# An antibody Fv against integration host factor subunit alpha

The starting design is an antibody Fv with no confidently predicted position on its target, integration host factor subunit alpha from Thermodesulfobacteriota. All structures and outcomes here come from computational predictions of the interface, not from measurement.

Target: MTLTKADIVEKVYAAHGRMTRIQAVEAVEAFLRLSKSTLIEGSNLRLSGFGKFNIRDKNPRRGRNPKTGDDLTLDARRVVTFKPSGKLKAKINEGS

Starting design: VH: QVQLQQSDAELVKPGASVKISCKASGYTFTDHEMHWVKQKPEQGLEWIGYITPDDGFTKYNEKFKGKATLTADKSSSTAYMQLNSLTSEDSAVYFCKMGTVYYWGQGTTLTVSS VL: DIVMTQSQKFMSTSLGNRVSVTCKASQNIDDLLAWFQQKPGQSPKTLIYSANRRFSGVPDRFTGSGSGTDFTLTINNVQSEDLAEYFCQQYFNRLLTFGGGTKLEIK

The two are predicted to dock like this:
């Protein structure tokens, strides 16, 4: 089963007796918005005990048009990378 | 308090090189890109490039490839920009900038004069 | 490159008035636009990012609006310390480009 944004909202709501469902939605949305804007603004998203997200630009690459055989330049792309913390790595490797 | 303290103004001859420094404080240096911007009177602002201090990745505006070289020293929280083969067209104020939109250094005036 | 155009190079106003500075992008940049203030002899300071979000410490008389290609910085209740040049900047990609600037003068 895949954990979704809606599932996270429900668990936040369920864990906090004084929070409304609307407030739980707003909290999760605010976290996601801040996370996206931080990366776009050229800053790392560091979540202690979990890991670090970075955005990187990939340089254009040479490719080949499959129909003509002519050289072409593949578009530069932005990618998000994730590096897990040592605590997360240790937890993943427990309980073999 | 975030501070970006740049090195002092430089007066240099054509053909020389200069290295401008930007010392960061008040934040985790390796968590943010460092951008560099050129400002000439009446010509506005031009983006030069950026460096990611944690792994040393750089990206340059095509106009500045070969002209500018960006480096960072994590131990001193200092970013550097070297400008090579200086001409009068390089006379400008140069800024370092934290991230794409956050904070600017105070600027370093470079004058290239014969 | 994404060309940022500020068609108004100079604007003149009086204390307490409202003034609007415009910025146009040559292509859609979503809301990835910032506004900077540069006072004479100083470095730029960030006013607005994400088109309409005020940076830390910026008075609420500064507001930003727009998306896509057309953006506006509005200064309400203009104060004497607002004498400055105002630049827009896109960060839709990391090939940052800037508007030509708008100088605000106060009569």
């Amino acid at each position: 089963m895949t954990l979704t944004k809606a599932d996270i909202v429900e668990k936040v709501y369920a864990a906090h007796g004084r929070m409304t469902r609307i407030q739980a939605v707003e909290a999760v949305e605010a976290f996601l918005r801040l996370s996206k804007s931080t990366l776009i603004e050229g800053s790392n998203l560091r979540l202690s005990g979990f890991g670090k997200f970075n955005i990187r630009d990939k340089n254009p690459r040479r490719g080949r048009n499959p129909k003509t055989g002519d050289d072409l330049t593949l578009d530069a792309r932005r990618v998000v990378t994730f590096k897990p913390s040592g605590k997360l790595k240790a937890k993943i490797n427990e309980g073999s | 308090q975030v501070q970006l303290q740049q090195s002092d103004a430089e007066l240099v001859k054509p053909g020389a090189s200069v290295k401008i420094s930007c010392k960061a404080s008040g934040y985790t240096f390796t968590d943010h890109e460092m951008h560099w911007v050129k400002q000439k009177p009446e010509q506005g602002l031009e983006w030069i490039g950026y460096i990611t201090p944690d792994d040393g990745f750089t990206k340059y505006n095509e106009k500045f490839k070969g002209k500018a070289t960006l480096t960072a020293d994590k131990s001193s929280s200092t970013a550097y920009m070297q400008l090579n083969s200086l001409t009068s067209e390089d006379s400008a104020v140069y800024f370092c900038k934290m991230g794409t939109v956050y904070y600017w250094g105070q600027g370093t005036t470079l004058t290239v004069s014969s | 490159d994404i060309v940022m155009t500020q068609s108004q190079k100079f604007m003149s106003t009086s204390l307490g008035n409202r003034v609007s500075v415009t910025c146009k992008a040559s292509q859609n940049i979503d809301d990835l636009l910032a506004w900077f203030q540069q006072k004479p002899g100083q470095s730029p300071k960030t006013l607005i990012y994400s088109a309409n979000r005020r940076f830390s410490g910026v008075p609420d008389r500064f507001t930003g609006s727009g998306s896509g290609t057309d953006f506006t910085l509005t200064i309400n209740n203009v104060q004497s310390e607002d004498l400055a040049e105002y630049f827009c900047q896109q960060y839709f990609n990391r090939l940052l480009t800037f508007g030509g600037g708008t100088k605000l003068e106060i009569k």

Binder residues are labelled VH or VL and numbered sequentially along each chain. Each candidate is made from, and compared with, the baseline, the best design so far.

## The VH and VL loops

VH T30V/F57L with VL R53F is predicted to reduce affinity. Neither version docks confidently, so contacts cannot explain why.

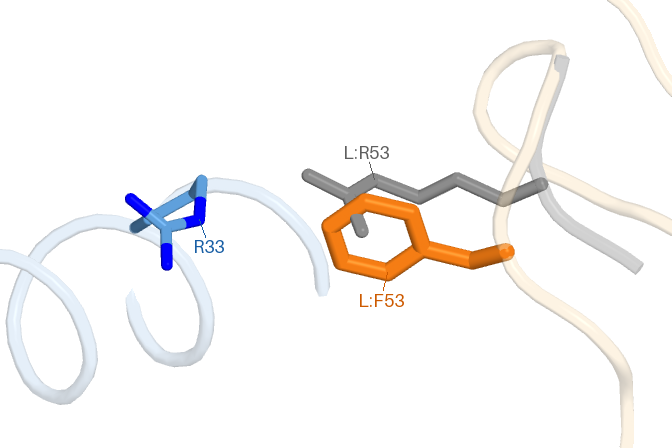
VL R53F with target R33; close-ups show old side chains in gray, new ones in orange and target residues in blue. Each close-up shows one of several predicted models, with close polar atoms joined by dashes; the discussion ignores those that don't recur across predictions.

VH Y50N/G99Y with VL Y49N hinders predicted binding. Two aromatic rings go and another appears in CDR-H3, with the placement still uncertain.

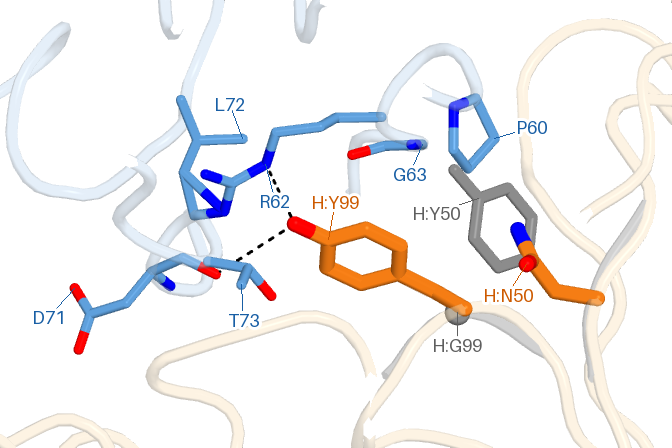
VH G99Y/Y50N with target P60, R62 and D71, the old binder overlaid on the new pose.

VH E33T/D54E with VL R94N is harmful to modelled binding. It removes two charges and lengthens an acid, but again leaves no reliable interface to read.

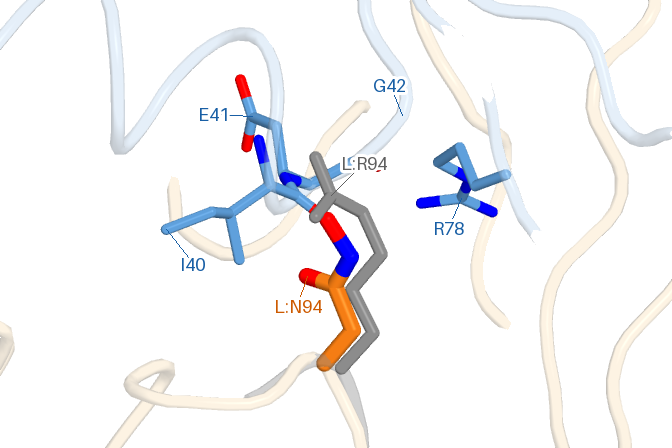
VL R94N with target I40, E41 and R78, the old binder overlaid on the new pose.

With VH E33Q/F57Y/T100A, binding is expected to increase, and this becomes the baseline. A definite pose emerges. VH Q33 and A100 pack against target G42 and E41 respectively, each making a backbone-to-backbone hydrogen bond. VH Y57 lies against target R56 and hydrogen-bonds to the backbone of target D57. Losing a negative charge near target E41 and gaining a tyrosine hydroxyl could both help, but the effects cannot be separated.

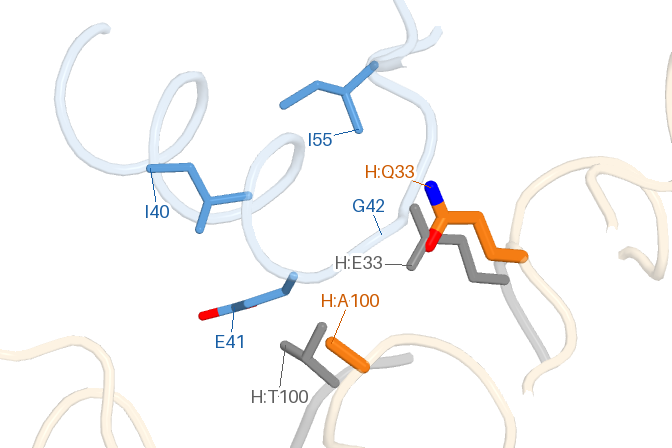
VH T100A/E33Q with target I40, E41, G42 and I55.

## Around target E41 and R56

VH Y57R/Y102H is predicted to bind far more loosely. The pose becomes uncertain. Arginine may be repelled by target R56, while histidine may not reach target E41 and S43, both hydrogen-bonded by VH Y102.

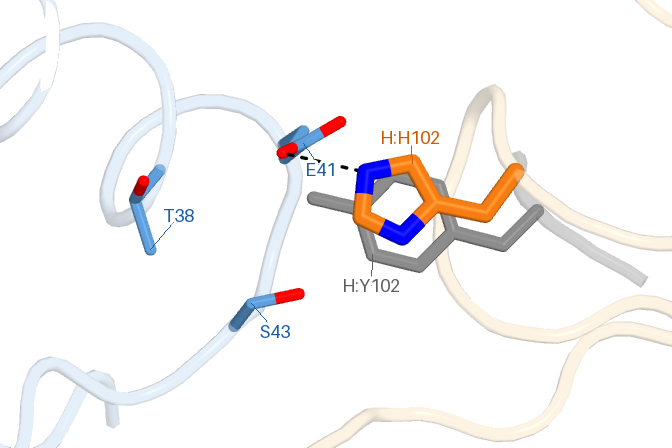
VH Y102H with target T38, E41 and S43.

Incorporating VH D31N/Q33L/Y57L should sharply reduce affinity. No dependable pose remains. Asparagine cannot reproduce the salt bridge from VH D31 to target R46, and the leucines replace polar-tipped side chains beside target G42 and R56.

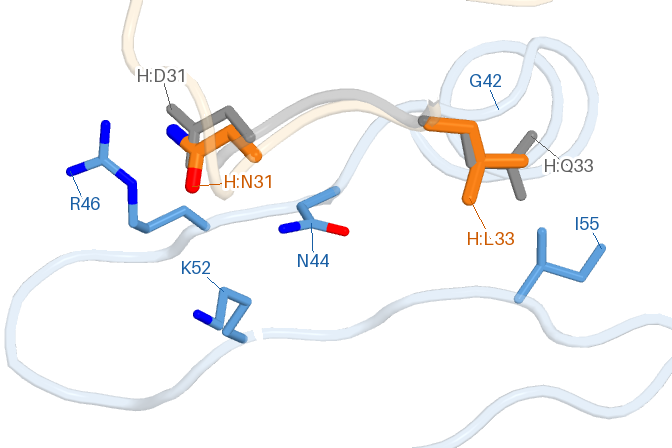
VH D31N/Q33L with target G42, N44 and R46, the variant overlaid on the earlier pose.

VH Y57T/A100L with VL F92I greatly lowers predicted affinity. Docking is again unresolved. Threonine lacks tyrosine's reach, and leucine may crowd the close approach of VH 100 to target E41. VL F92 had only grazed target R78.

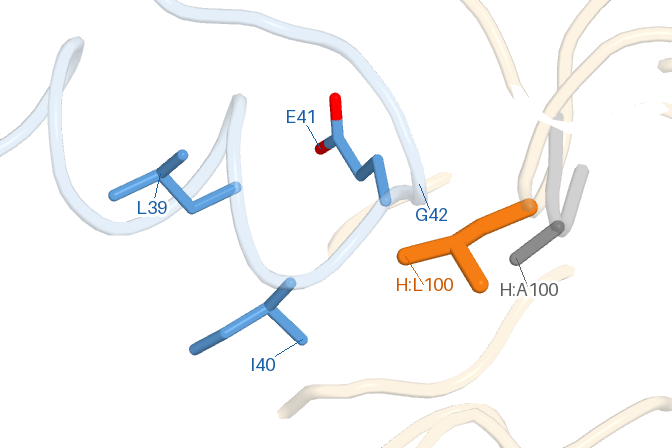
VH A100L with target I40, E41 and G42, the variant overlaid on the earlier pose.

VH G99A with VL R94M helps modelled binding, and both substitutions carry forward. VH A99 adds a light touch on target S43 to those on E41 and G42. VL 94 still packs against target D57 but exchanges target A76 for R78. An uncharged methionine may suit that arginine better, and alanine may steady CDR-H3.

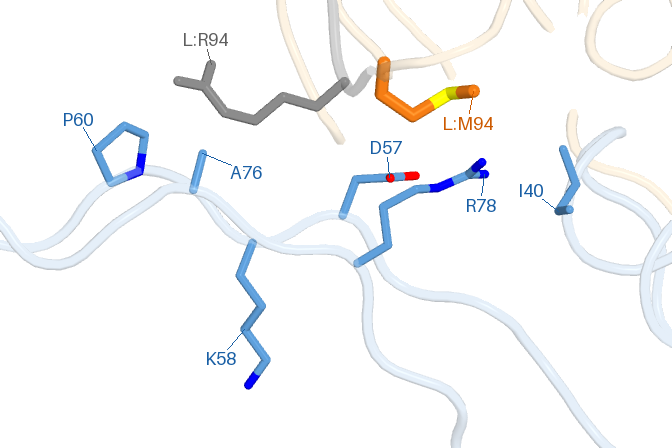
VL R94M with target D57, A76 and R78.

VH Q33I with VL Y49K/S50Y is very harmful to predicted binding. VH I33 keeps the contacts with target G42. Target E41 gains a salt bridge from VL K49 and a hydrogen bond from VL Y50, while VL M94 leaves target R78. The contacts do not explain the loss: additional bonds need not mean a better design.

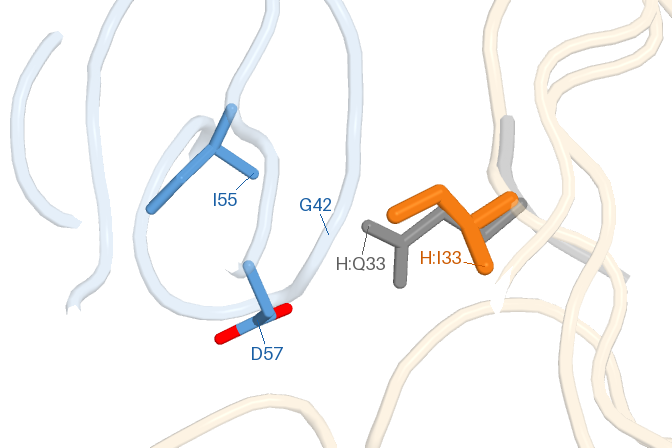
VH Q33I with target G42, I55 and D57.

## Along the target strands

With VH Y50H/K59L, binding is expected to stay about level, so the baseline stands. Histidine gives up the hydrogen bonds from VH Y50 to target D57. Leucine loses a hydrogen bond to target N59 but packs along target D57, K58 and N59, perhaps compensating.

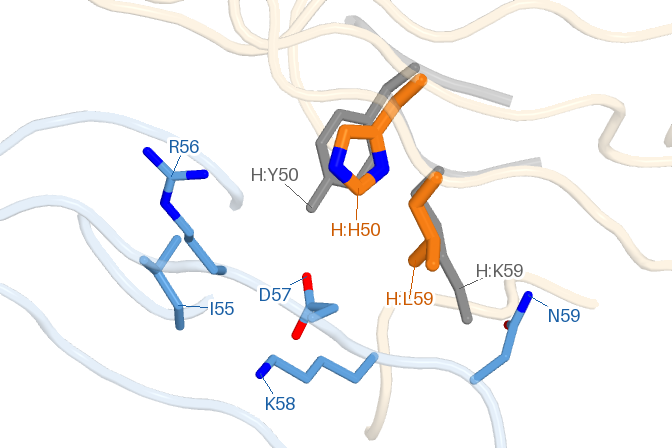
VH K59L/Y50H with target D57, K58 and N59.

VH T52D with VL F92I/L95P is predicted to bind more tightly and becomes the baseline. VH T52 had no stable contact, whereas aspartate forms a salt bridge with target R56 and a hydrogen bond with target N54. VH D31 also gains a salt bridge to target K52, though VL M94 loses its packing on target R78. VL 92 still just brushes the target and VL 95 has no lasting contact, making the acid the likeliest contributor.

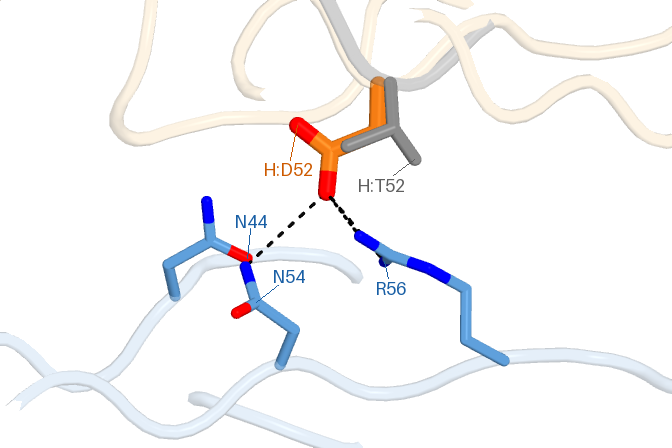
VH T52D with target N44, N54 and R56.

## The VL edge and the VH acids

Incorporating VL D30G/D31N/S50P should boost affinity, and all three are kept. None of the new residues touches the target consistently, and VL 50 loses its faint contact with target E41. Yet VH T30 gains a backbone hydrogen bond to target K52, and VH D54 a hydrogen bond to target N54. The benefit may be indirect, through loop shape or reduced negative charge.

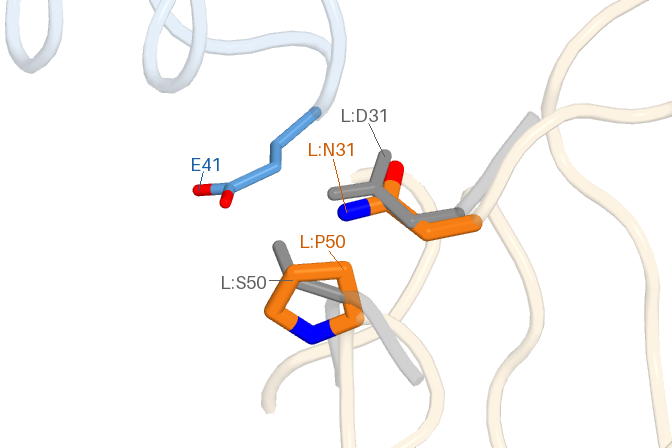
VL S50P/D31N with target E41.

VH D31R/Y57S strongly reduces predicted affinity. VH 31 keeps its backbone bond to target N44, but salt bridges to target R46 and K52 give way to a positive charge beside R46, a probable source of repulsion. Serine still contacts target R56 but loses the bond to the backbone of target D57.

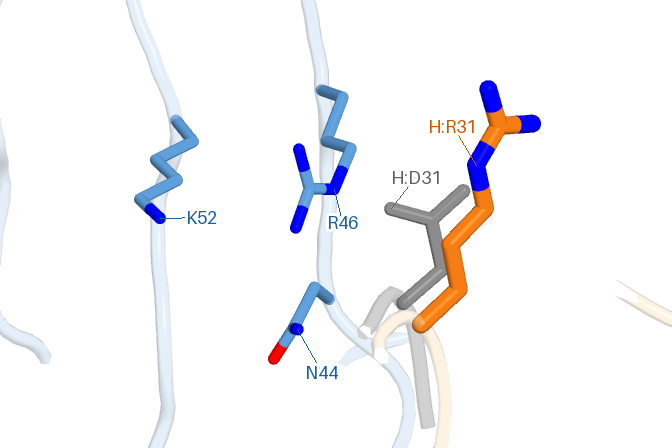
VH D31R with target N44, R46 and K52.

VL L32T/N52S/L96V is roughly neutral for modelled binding and is not kept. Threonine loosens the packing of VL 32 on target I40, while VL 52 and 96 remain without stable contacts. VL I92 now packs on target I40 and VH V101 on target E41, possibly offsetting this and weaker contact with target K52.

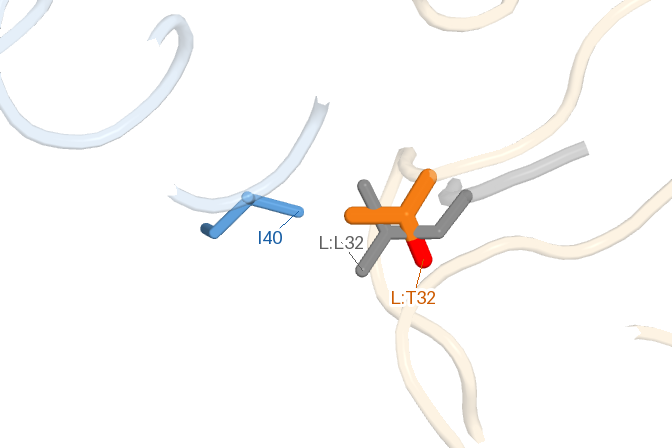
VL L32T with target I40.

VH D52N with VL Y49D/Y91D is very damaging to predicted binding. VH N52 keeps a hydrogen bond to target N44 but loses target N54 and the R56 salt bridge. VL D49 puts an acid beside target E41, where a ring had packed, and VL D91 largely abandons hydrophobic target I40. Each could contribute.

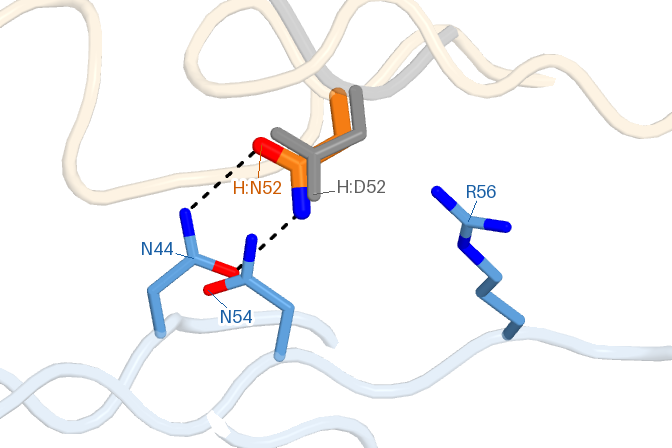
VH D52N with target N44, N54 and R56.

## CDR-H1 and its neighbours

With VH H32T/Y50I/Y57E, binding is expected to fall steeply. The model no longer settles on a pose. VH H32 had hydrogen-bonded to target S43, and both tyrosines to target D57. The replacements probably cannot make those bonds, and glutamate's charge does not rescue the combination despite target R56 nearby.

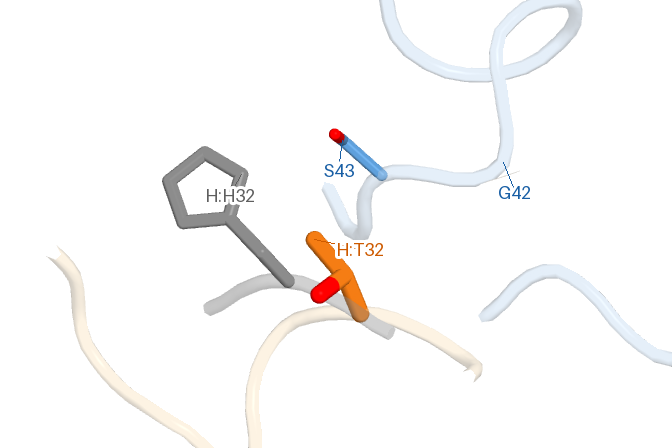
VH H32T with target G42 and S43.

VH Q33L/A100S with VL P95S is predicted to bind much more loosely. Its placement is unreliable. Both VH positions had bonded to the target's E41–G42 backbone through their own, and side chains may govern whether backbones can meet so closely. VL P95 may have helped shape its loop.

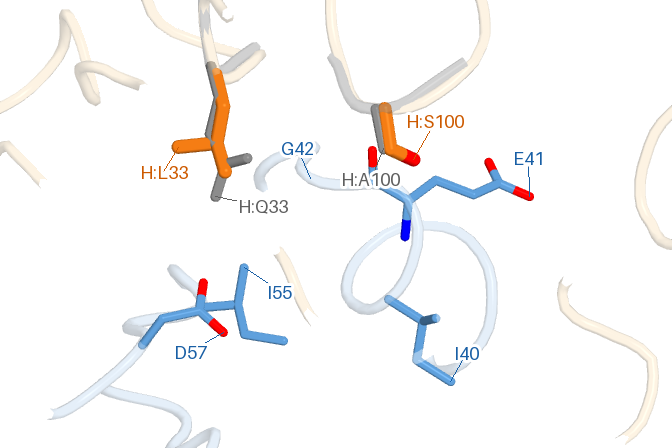
VH Q33L/A100S with target E41, G42 and I55, the variant overlaid on the earlier pose.

Incorporating VH D52T/D54E/A99G should reduce affinity. Restoring threonine removes the bonds from VH 52 to target N44, N54 and R56, which fits a useful role for aspartate. VH E54 keeps the salt bridge to target K52 but hydrogen-bonds to target N44 instead of N54. Glycine gives up the slight contact with target S43.

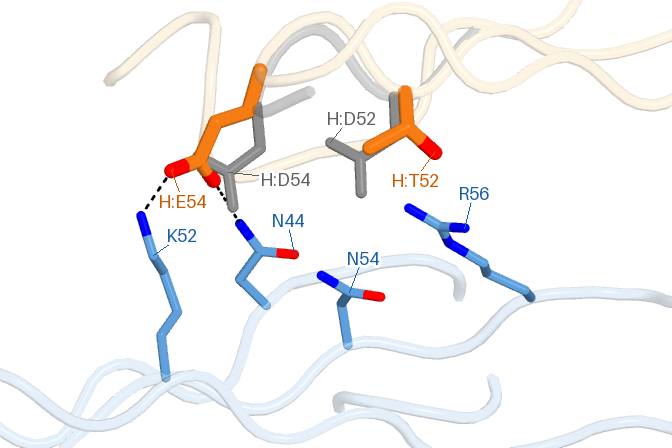
VH D52T/D54E with target N44, K52, N54 and R56.

## The interface as a whole

The best design carries VH E33Q/T52D/F57Y/G99A/T100A and VL D30G/D31N/S50P/F92I/R94M/L95P. It has a confidently modelled interface and is predicted to bind far better than the start.

Final design: VH: QVQLQQSDAELVKPGASVKISCKASGYTFTDHQMHWVKQKPEQGLEWIGYIDPDDGYTKYNEKFKGKATLTADKSSSTAYMQLNSLTSEDSAVYFCKMAAVYYWGQGTTLTVSS VL: DIVMTQSQKFMSTSLGNRVSVTCKASQNIGNLLAWFQQKPGQSPKTLIYPANRRFSGVPDRFTGSGSGTDFTLTINNVQSEDLAEYFCQQYINMPLTFGGGTKLEIK

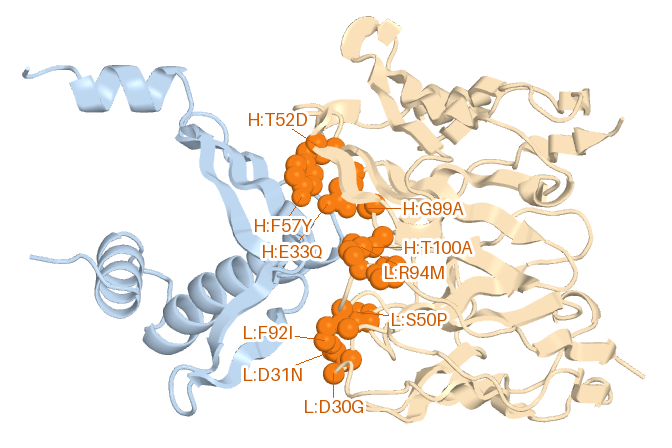
The final complex, with the target pale blue, the binder pale orange and side chains that differ from the start as orange spheres.

No substitution is tested alone, so preferences at single positions are inferences. The predictions favor acids at VH 31, 52, 54 and 55, facing target R46, K52 and R56. They favor tyrosine at VH 57, packing on target R56 and reaching the D57 backbone; every candidate replacing that tyrosine fares far worse. VH 50 and 59 appear more tolerant.

At the target's E41–S43 turn, the predictions favor close backbone pairing, with glutamine at VH 33 and a small alanine at VH 100, flanked by hydrogen bonds from VH H32 and Y102. On the VL side, they favor L32 and Y91 covering target I40, Y49 against target E41, and uncharged M94 against target D57.

They argue against positive charges facing the target's arginines, an acid beside target E41, branched hydrophobic residues at VH 33, and extra bulk at VH 100.